# Refining a minibinder against a DUF3006 domain-containing protein

The starting design is a 72-residue minibinder whose three helices lie against a DUF3006 domain-containing protein from Cystobacterineae.

Target sequence: MTKHTQAPQQATLDRIEDDVAVLVVDGREVTKPLASLPSGVREGDVLDLETLTVNPEATEMLRGQVRAARQRAKKGKTPPPGDFDL

Starting design: HHLSKRARIRLRAKKKWKKTVSKFLSKKMSFEGLTSNAFKLDRVVQKYKLPDQLALDILNDYEFLEKIYKNQ

This is the structural model for those sequences.
Amino acid sequence: MTKHTQAPQQATLDRIEDDVAVLVVDGREVTKPLASLPSGVREGDVLDLETLTVNPEATEMLRGQVRAARQRAKKGKTPPPGDFDL
Amino acid sequence: HHLSKRARIRLRAKKKWKKTVSKFLSKKMSFEGLTSNAFKLDRVVQKYKLPDQLALDILNDYEFLEKIYKNQ
Repeated sequence: MTKHTQAPQQATLDRIEDDVAVLVVDGREVTKPLASLPSGVREGDVLDLETLTVNPEATEMLRGQVRAARQRAKKGKTPPPGDFDL
Repeated sequence: HHLSKRARIRLRAKKKWKKTVSKFLSKKMSFEGLTSNAFKLDRVVQKYKLPDQLALDILNDYEFLEKIYKNQ
């Protein structure tokens, strides 16, 4: 018998569509009114679902992981010419 | 309409990366091709400010494949 819907869940703000924020929680999309989120929220922010506040430590950790991965990938390599037109 | 331009570009980038990995693994794309596509997709992520998680997924996949390819 599981009593607790307790552990605070984190969500990533995947995208903002008009006045709707699309969050990702455990791989599932959840929509919330953009107005229900803190002003200044940006796509890519990690939020605490219990408080609906940005977790800046988690957000910065993700950003740092990307910076490090980018550095490792590009080490010793020539950047390719041209860009994709997606 | 259902998706924003940014959301459409995000989905297209993700799909392009999955196809790229598939081509590399089936030997239809060289390692140089894999590298080029990873870098170009990362530039798309940066240009359109797509979520950091997408960049991380691409770059981590690339690093993993690179290690396997070079270490045999």

On the binder's first helix, Arg6 and Arg10 form salt bridges with target Glu43 and Asp14, respectively. The second helix follows the target's C-terminal tail, including Pro80, Phe84 and Leu86, and the first helix also reaches the end of this tail. The third rests along a target helix, placing binder Leu56 against target Val66 and binder Leu59 against target Ala69.

All structures and changes in binding here come from computation, not experiment. Each variant is compared with the reference, the best design up to that point.

## 1. Position 10

With glutamine in place of Arg10, computed binding goes up. The arginine pairs with target Asp14 but brings its positive charge close to target Arg15. Neutral glutamine hydrogen bonds to both the side chain and backbone of Asp14, probably with less repulsion. Binder Lys14 takes over the salt bridge, though it too lies near Arg15. This variant becomes the reference.

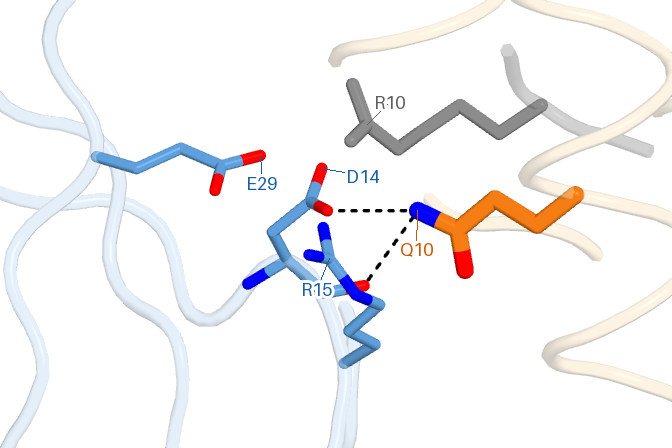
Glutamine (orange) in place of Arg10 (gray), with target Asp14, Arg15 and Glu29 (blue). These views use one predicted model apiece and draw its polar contacts as dashes; the text counts only contacts that most of the models share.

## 2. Positions 2 and 40

Asparagine in place of His2, with glutamate in place of Lys40, is predicted to diminish binding. Position 2 loses a marginal contact with target Asp18. Position 40 still touches target Phe84 but leaves Asp83, which may repel the new negative charge. Neither replacement is tested alone, and neither is kept.

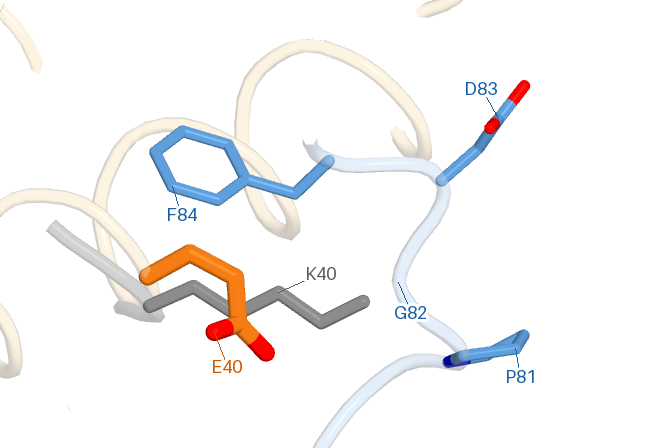
Glutamate in place of Lys40, with target Pro81, Asp83 and Phe84.

## 3. Positions 3 and 10

Methionine in place of Leu3 and asparagine in place of Gln10 send computed binding up sharply. Methionine rests on target Glu17 as leucine does, and asparagine preserves the hydrogen bonds to target Asp14. Binder Ala7 now meets target Arg15, and binder Pro51 meets Asp14. The shorter amide may let the helix settle closer, but the gain belongs to the pair. Both enter the reference.

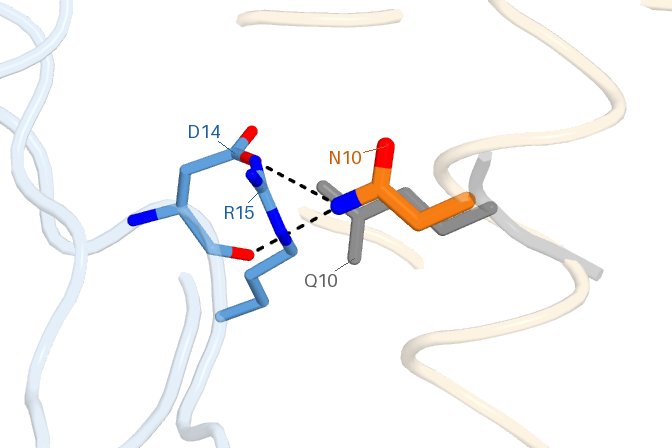
Asparagine in place of Gln10, with target Asp14 and Arg15.

## 4. Positions 3 and 56

With tyrosine in place of Met3 and aspartate in place of Leu56, computed binding goes down steeply, and the binder cannot be placed reliably. In the reference, Met3 touches target Glu17, while Leu56 nestles among target Leu62, Gln65 and Val66. Burying a charge on that largely nonpolar patch is probably costly, although the tyrosine may contribute.

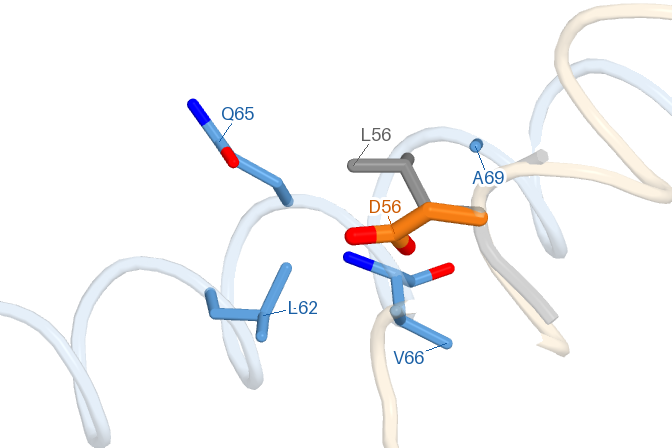
Aspartate in place of Leu56, overlaid on the reference pose, with target Leu62, Gln65 and Val66.

## 5. Positions 12 and 63

Valine in place of Arg12 and glutamine in place of Glu63 leave computed binding about the same. Valine still touches target Leu86. Glutamine trades a salt bridge with target Arg72 for packing against Arg72 and Ala73, while contacts along the tail are both gained and lost. The bridge appears dispensable in this combination, and the reference stands.

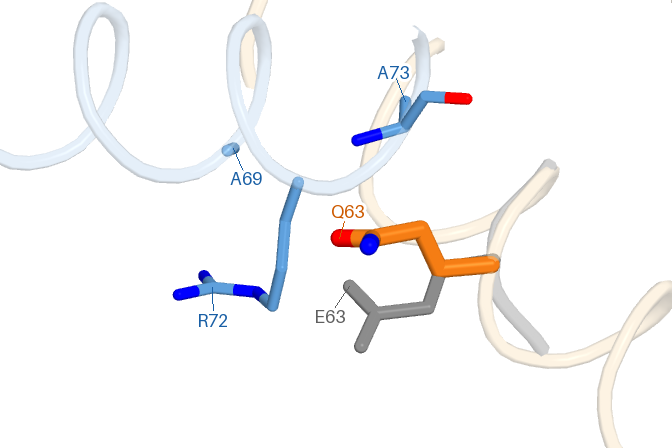
Glutamine in place of Glu63, with target Ala69, Arg72 and Ala73.

## 6. Position 13

Serine in place of Ala13 is predicted to diminish binding greatly, and no convincing complex emerges. This first-helix alanine only grazes target Leu86, so its contacts hardly explain the loss. A hydroxyl group may be poorly tolerated in a tight, nonpolar space.

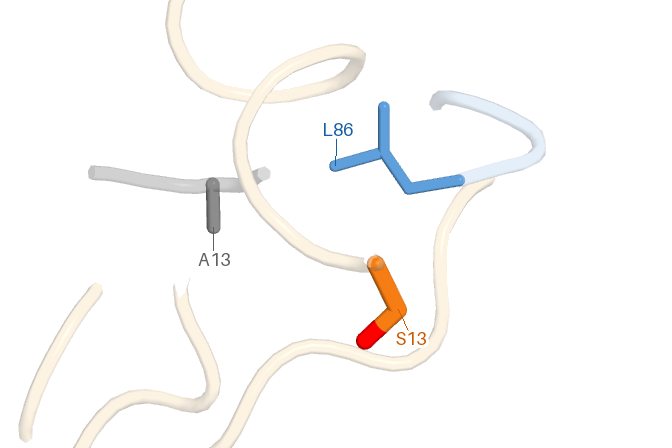
Serine in place of Ala13, overlaid on the reference pose, with target Leu86.

## 7. Positions 40 and 59

With arginine in place of Lys40 and alanine in place of Leu59, computed binding goes down. Arginine retains the lysine's contacts and adds a hydrogen bond to the backbone of target Asp83. Alanine still reaches target Ala69 but no longer Arg70. The lost packing may outweigh the added bond, though the two effects are not separated.

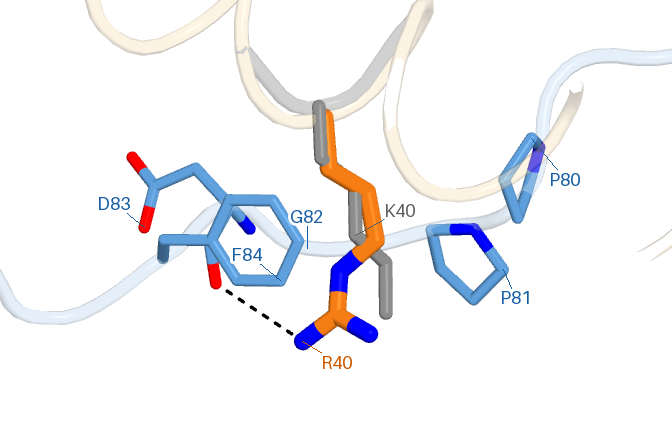
Arginine in place of Lys40, with target Pro80, Asp83 and Phe84.

## 8. Position 9

Valine in place of Ile9 makes little difference to computed binding. Both branched, nonpolar side chains lean on target Leu86, suggesting that isoleucine's extra carbon adds little. The reference keeps Ile9.

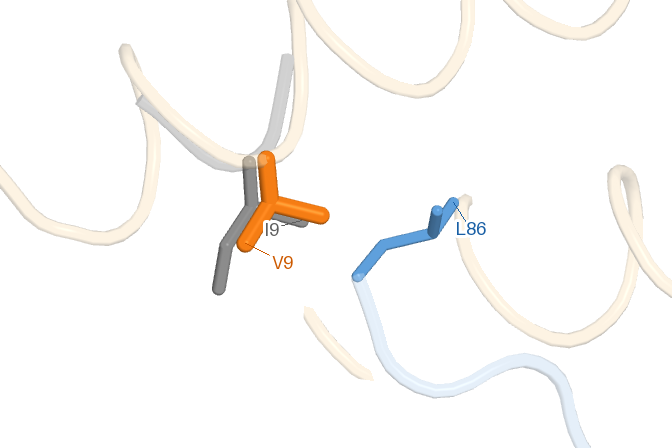
Valine in place of Ile9, with target Leu86.

## 9. Positions 10 and 53

Alanine in place of Asn10, with asparagine in place of Gln53, is predicted to diminish binding severely. Alanine's methyl group cannot make the hydrogen bonds to target Asp14. On the third helix, Gln53 lies against target Thr12 and Leu62, which the shorter asparagine merely brushes. Either loss could matter.

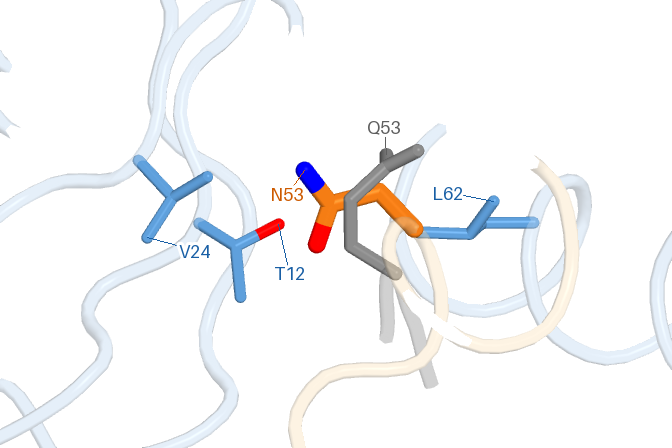
Asparagine in place of Gln53, with target Thr12, Val24 and Leu62.

## 10. Positions 13 and 47

Threonine in place of Ala13 and glutamine in place of Lys47 bring computed binding far down, leaving the binder's placement uncertain. The original residues only skim target Leu86 and Asp83, respectively. As with serine, a larger, more polar side chain may fit badly at position 13, but an effect from position 47 cannot be excluded.

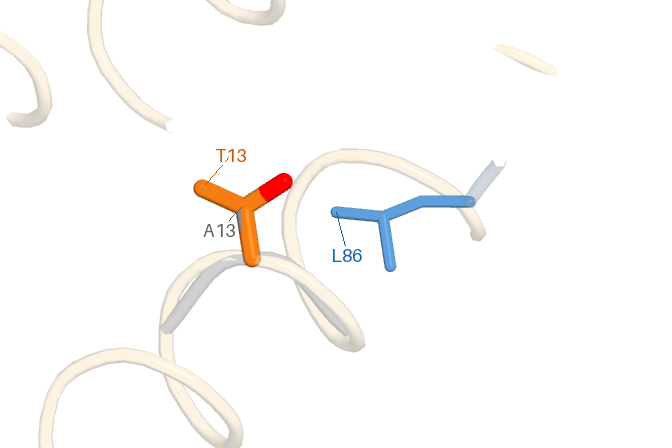
Threonine in place of Ala13, overlaid on the reference pose, with target Leu86.

## 11. Position 29

With phenylalanine in place of Met29, computed binding goes down sharply, and there is no dependable model of the complex. Met29 sits in a binder loop without lasting target contact, so the interface offers no explanation. The rigid ring might disturb the binder's own fold.

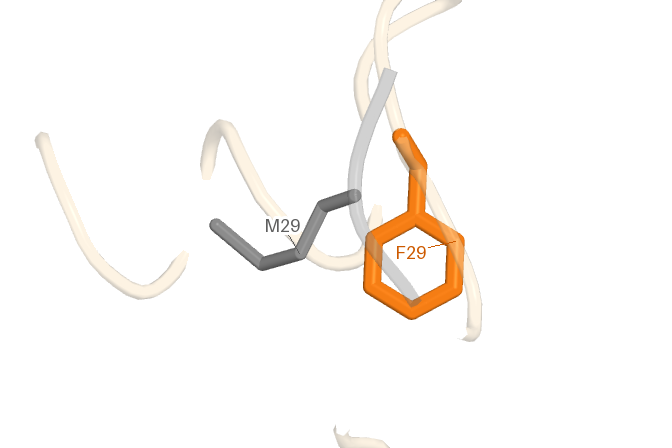
Phenylalanine in place of Met29, overlaid on the reference pose, with no target residue close enough to draw.

## 12. Position 14

Asparagine in place of Lys14 is predicted to diminish binding greatly, with no trustworthy bound arrangement. The lysine extends from the first helix to form a salt bridge with target Asp14. A short, neutral amide cannot supply that pairing, which seems worth having despite nearby target Arg15.

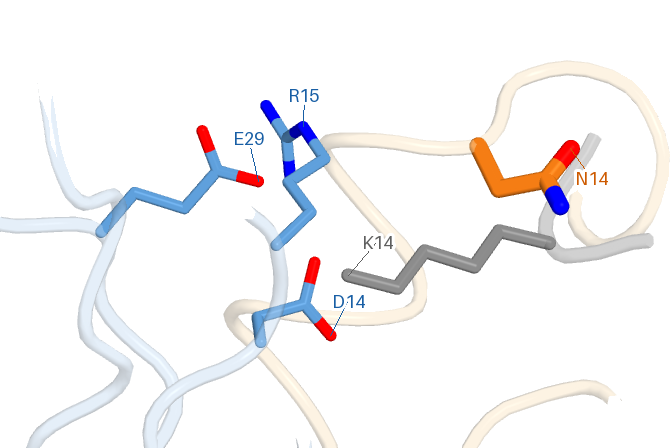
Asparagine in place of Lys14, overlaid on the reference pose, with target Asp14, Arg15 and Glu29.

## 13. Position 66

With phenylalanine in place of Glu66, computed binding holds roughly steady. The salt bridge to target Lys77 disappears, and the ring finds no stable partner. This bridge, near the end of the third helix, probably contributes little, as is common for exposed charge pairs. Glu66 stays.

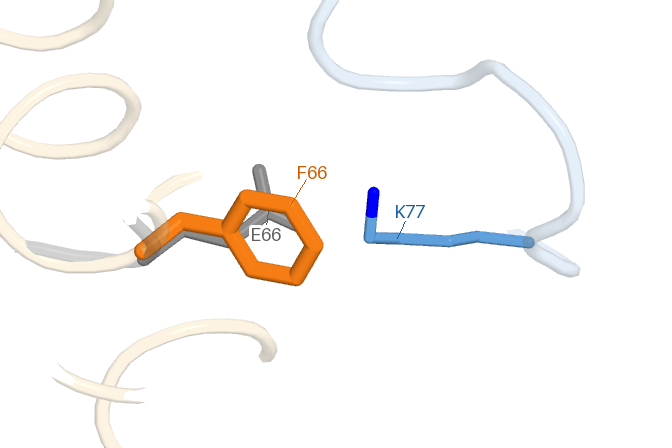
Phenylalanine in place of Glu66, with target Lys77.

## 14. Positions 19 and 45

Glutamate in place of Lys19, with isoleucine in place of Val45, is predicted to boost binding. Neither position has sustained target contact before or after, so contacts do not explain the gain. Glutamate might ease repulsion within the lysine-rich first helix, or isoleucine might improve the second helix's internal packing. Both join the reference.

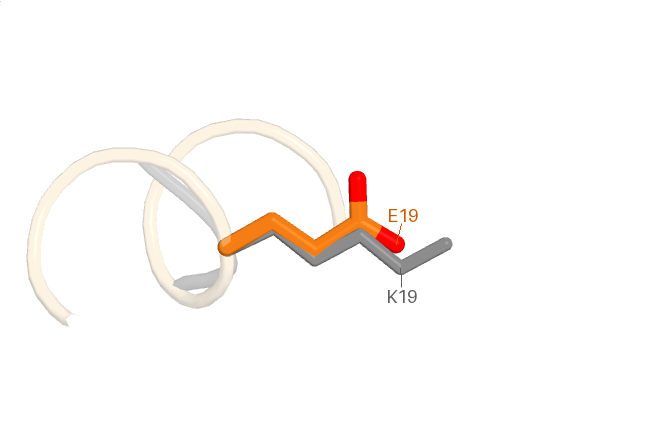
Glutamate in place of Lys19, with no target residue close enough to draw.

## 15. Position 14

Glycine in place of Lys14 drives computed binding far down. In the current reference, the lysine bridges to both target Asp14 and Glu29. Glycine reaches neither, and binder Met3, Ala7 and Asn10 also lose contacts. Together with the asparagine result, this points to a need for the long, positive side chain, though glycine may also loosen the helix.

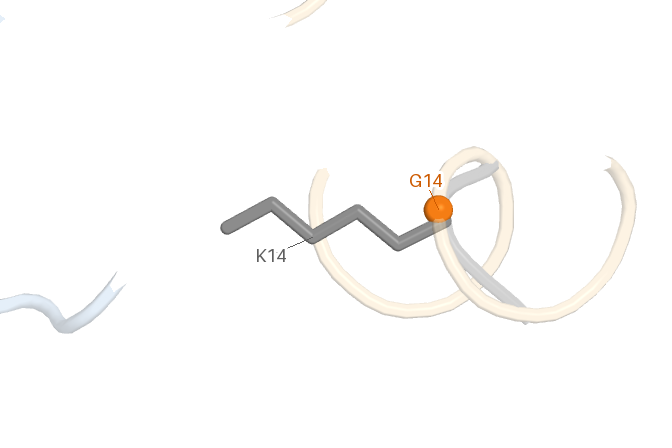
Glycine in place of Lys14, with the reference binder overlaid on the variant's pose and no target residue close enough to draw.

## 16. Position 43

Lysine in place of Arg43 leaves computed binding essentially unchanged. It preserves the hydrogen bonds to the backbone of target Pro80 and Gly82, while the salt bridge with Asp83 becomes a packing contact. Holding the tail's backbone may be this position's main role. The reference retains arginine.

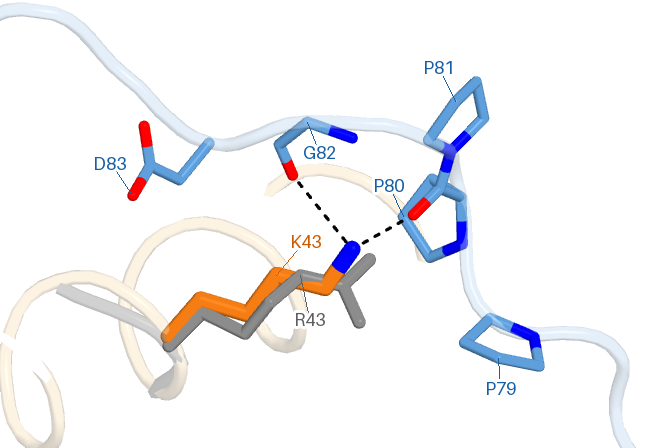
Lysine in place of Arg43, with target Pro80, Gly82 and Asp83.

## 17. Positions 7 and 10

With tyrosine in place of Ala7 and glutamine in place of Asn10, computed binding goes down steeply. Tyrosine keeps contact with target Arg15 and adds a hydrogen bond to Glu29, but binder positions 10 and 14 both lose their bonds to target Asp14. Since glutamine engages that aspartate in the first variant, the bulky ring may be displacing the helix.

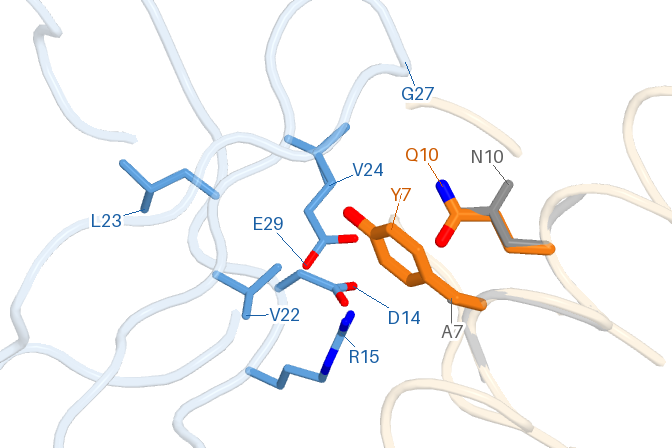
Tyrosine in place of Ala7 and glutamine in place of Asn10, with the reference binder overlaid on the variant's pose beside target Asp14, Arg15 and Glu29.

## 18. Positions 3 and 40

Glutamate in place of Met3 and tyrosine in place of Lys40 are predicted to diminish binding greatly. Glutamate still touches target Glu17, putting two acids together. Tyrosine stays on target Phe84 but exchanges Pro80 for Asp85. Binder Asn10 also loses its bond to the backbone of target Asp14, suggesting a wider shift that either replacement could cause.

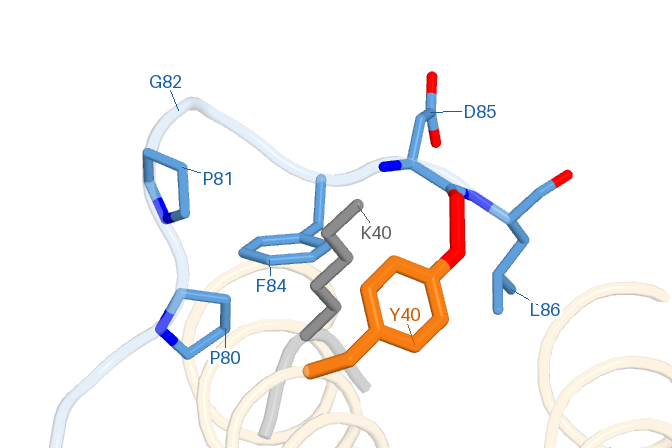
Tyrosine in place of Lys40, with target Pro80, Phe84 and Asp85.

## 19. Positions 42 and 44

With glutamine in place of Asp42 and glutamate in place of Val44, computed binding goes far down, and no reliable pose is found. In the reference, Asp42 pairs with target Arg70 and Lys74, while Val44 sits against target Phe84 and Leu86. The variant removes a complementary charge and puts another beside nonpolar side chains, and both changes are plausibly harmful.

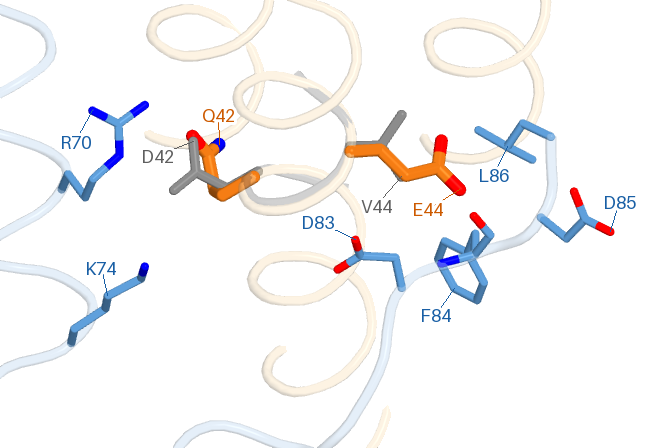
Glutamine in place of Asp42 and glutamate in place of Val44, overlaid on the reference pose, with target Arg70, Lys74, Phe84 and Leu86.

## The final design and what the target wants

The best design is variant 14, which carries Met3, Asn10, Glu19 and Ile45. Its predicted binding is far stronger than that of the starting design.

Final design: HHMSKRARINLRAKKKWKETVSKFLSKKMSFEGLTSNAFKLDRVIQKYKLPDQLALDILNDYEFLEKIYKNQ

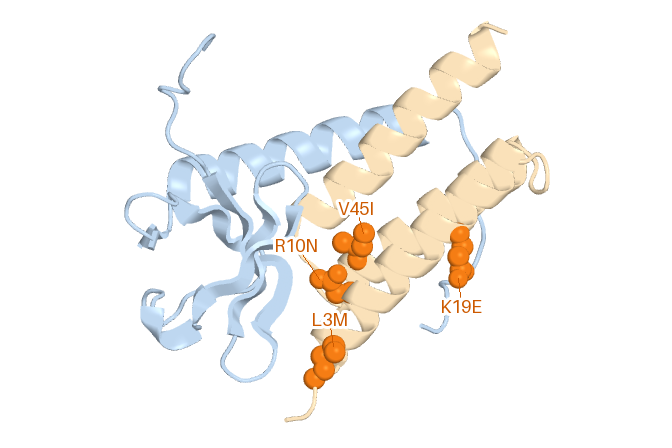
The final complex, with the target in pale blue, the binder in pale orange and side chains that differ from the start as orange spheres.

At the target's strands, the predictions favor a neutral amide at binder position 10 to hydrogen bond with target Asp14, and lysine at position 14 to pair with target Asp14 and Glu29. The preferred combination has Asn10, Met3 and a small Ala7.

Along the target's helix and tail, they favor keeping nonpolar binder Val44, Leu56 and Leu59, acidic Asp42, and the long side chains of Lys40 and Gln53, although this evidence comes from paired replacements. Either arginine or lysine suits position 43, either isoleucine or valine suits position 9, and the salt bridges from binder Glu63 and Glu66 appear optional.

The predictions argue against acids facing nonpolar patches or other acids, and against bulk that pulls the first helix from target Asp14. They also favor preserving binder Ala13 and Met29 and adopting Glu19 with Ile45, even though these residues have little or no contact with the target.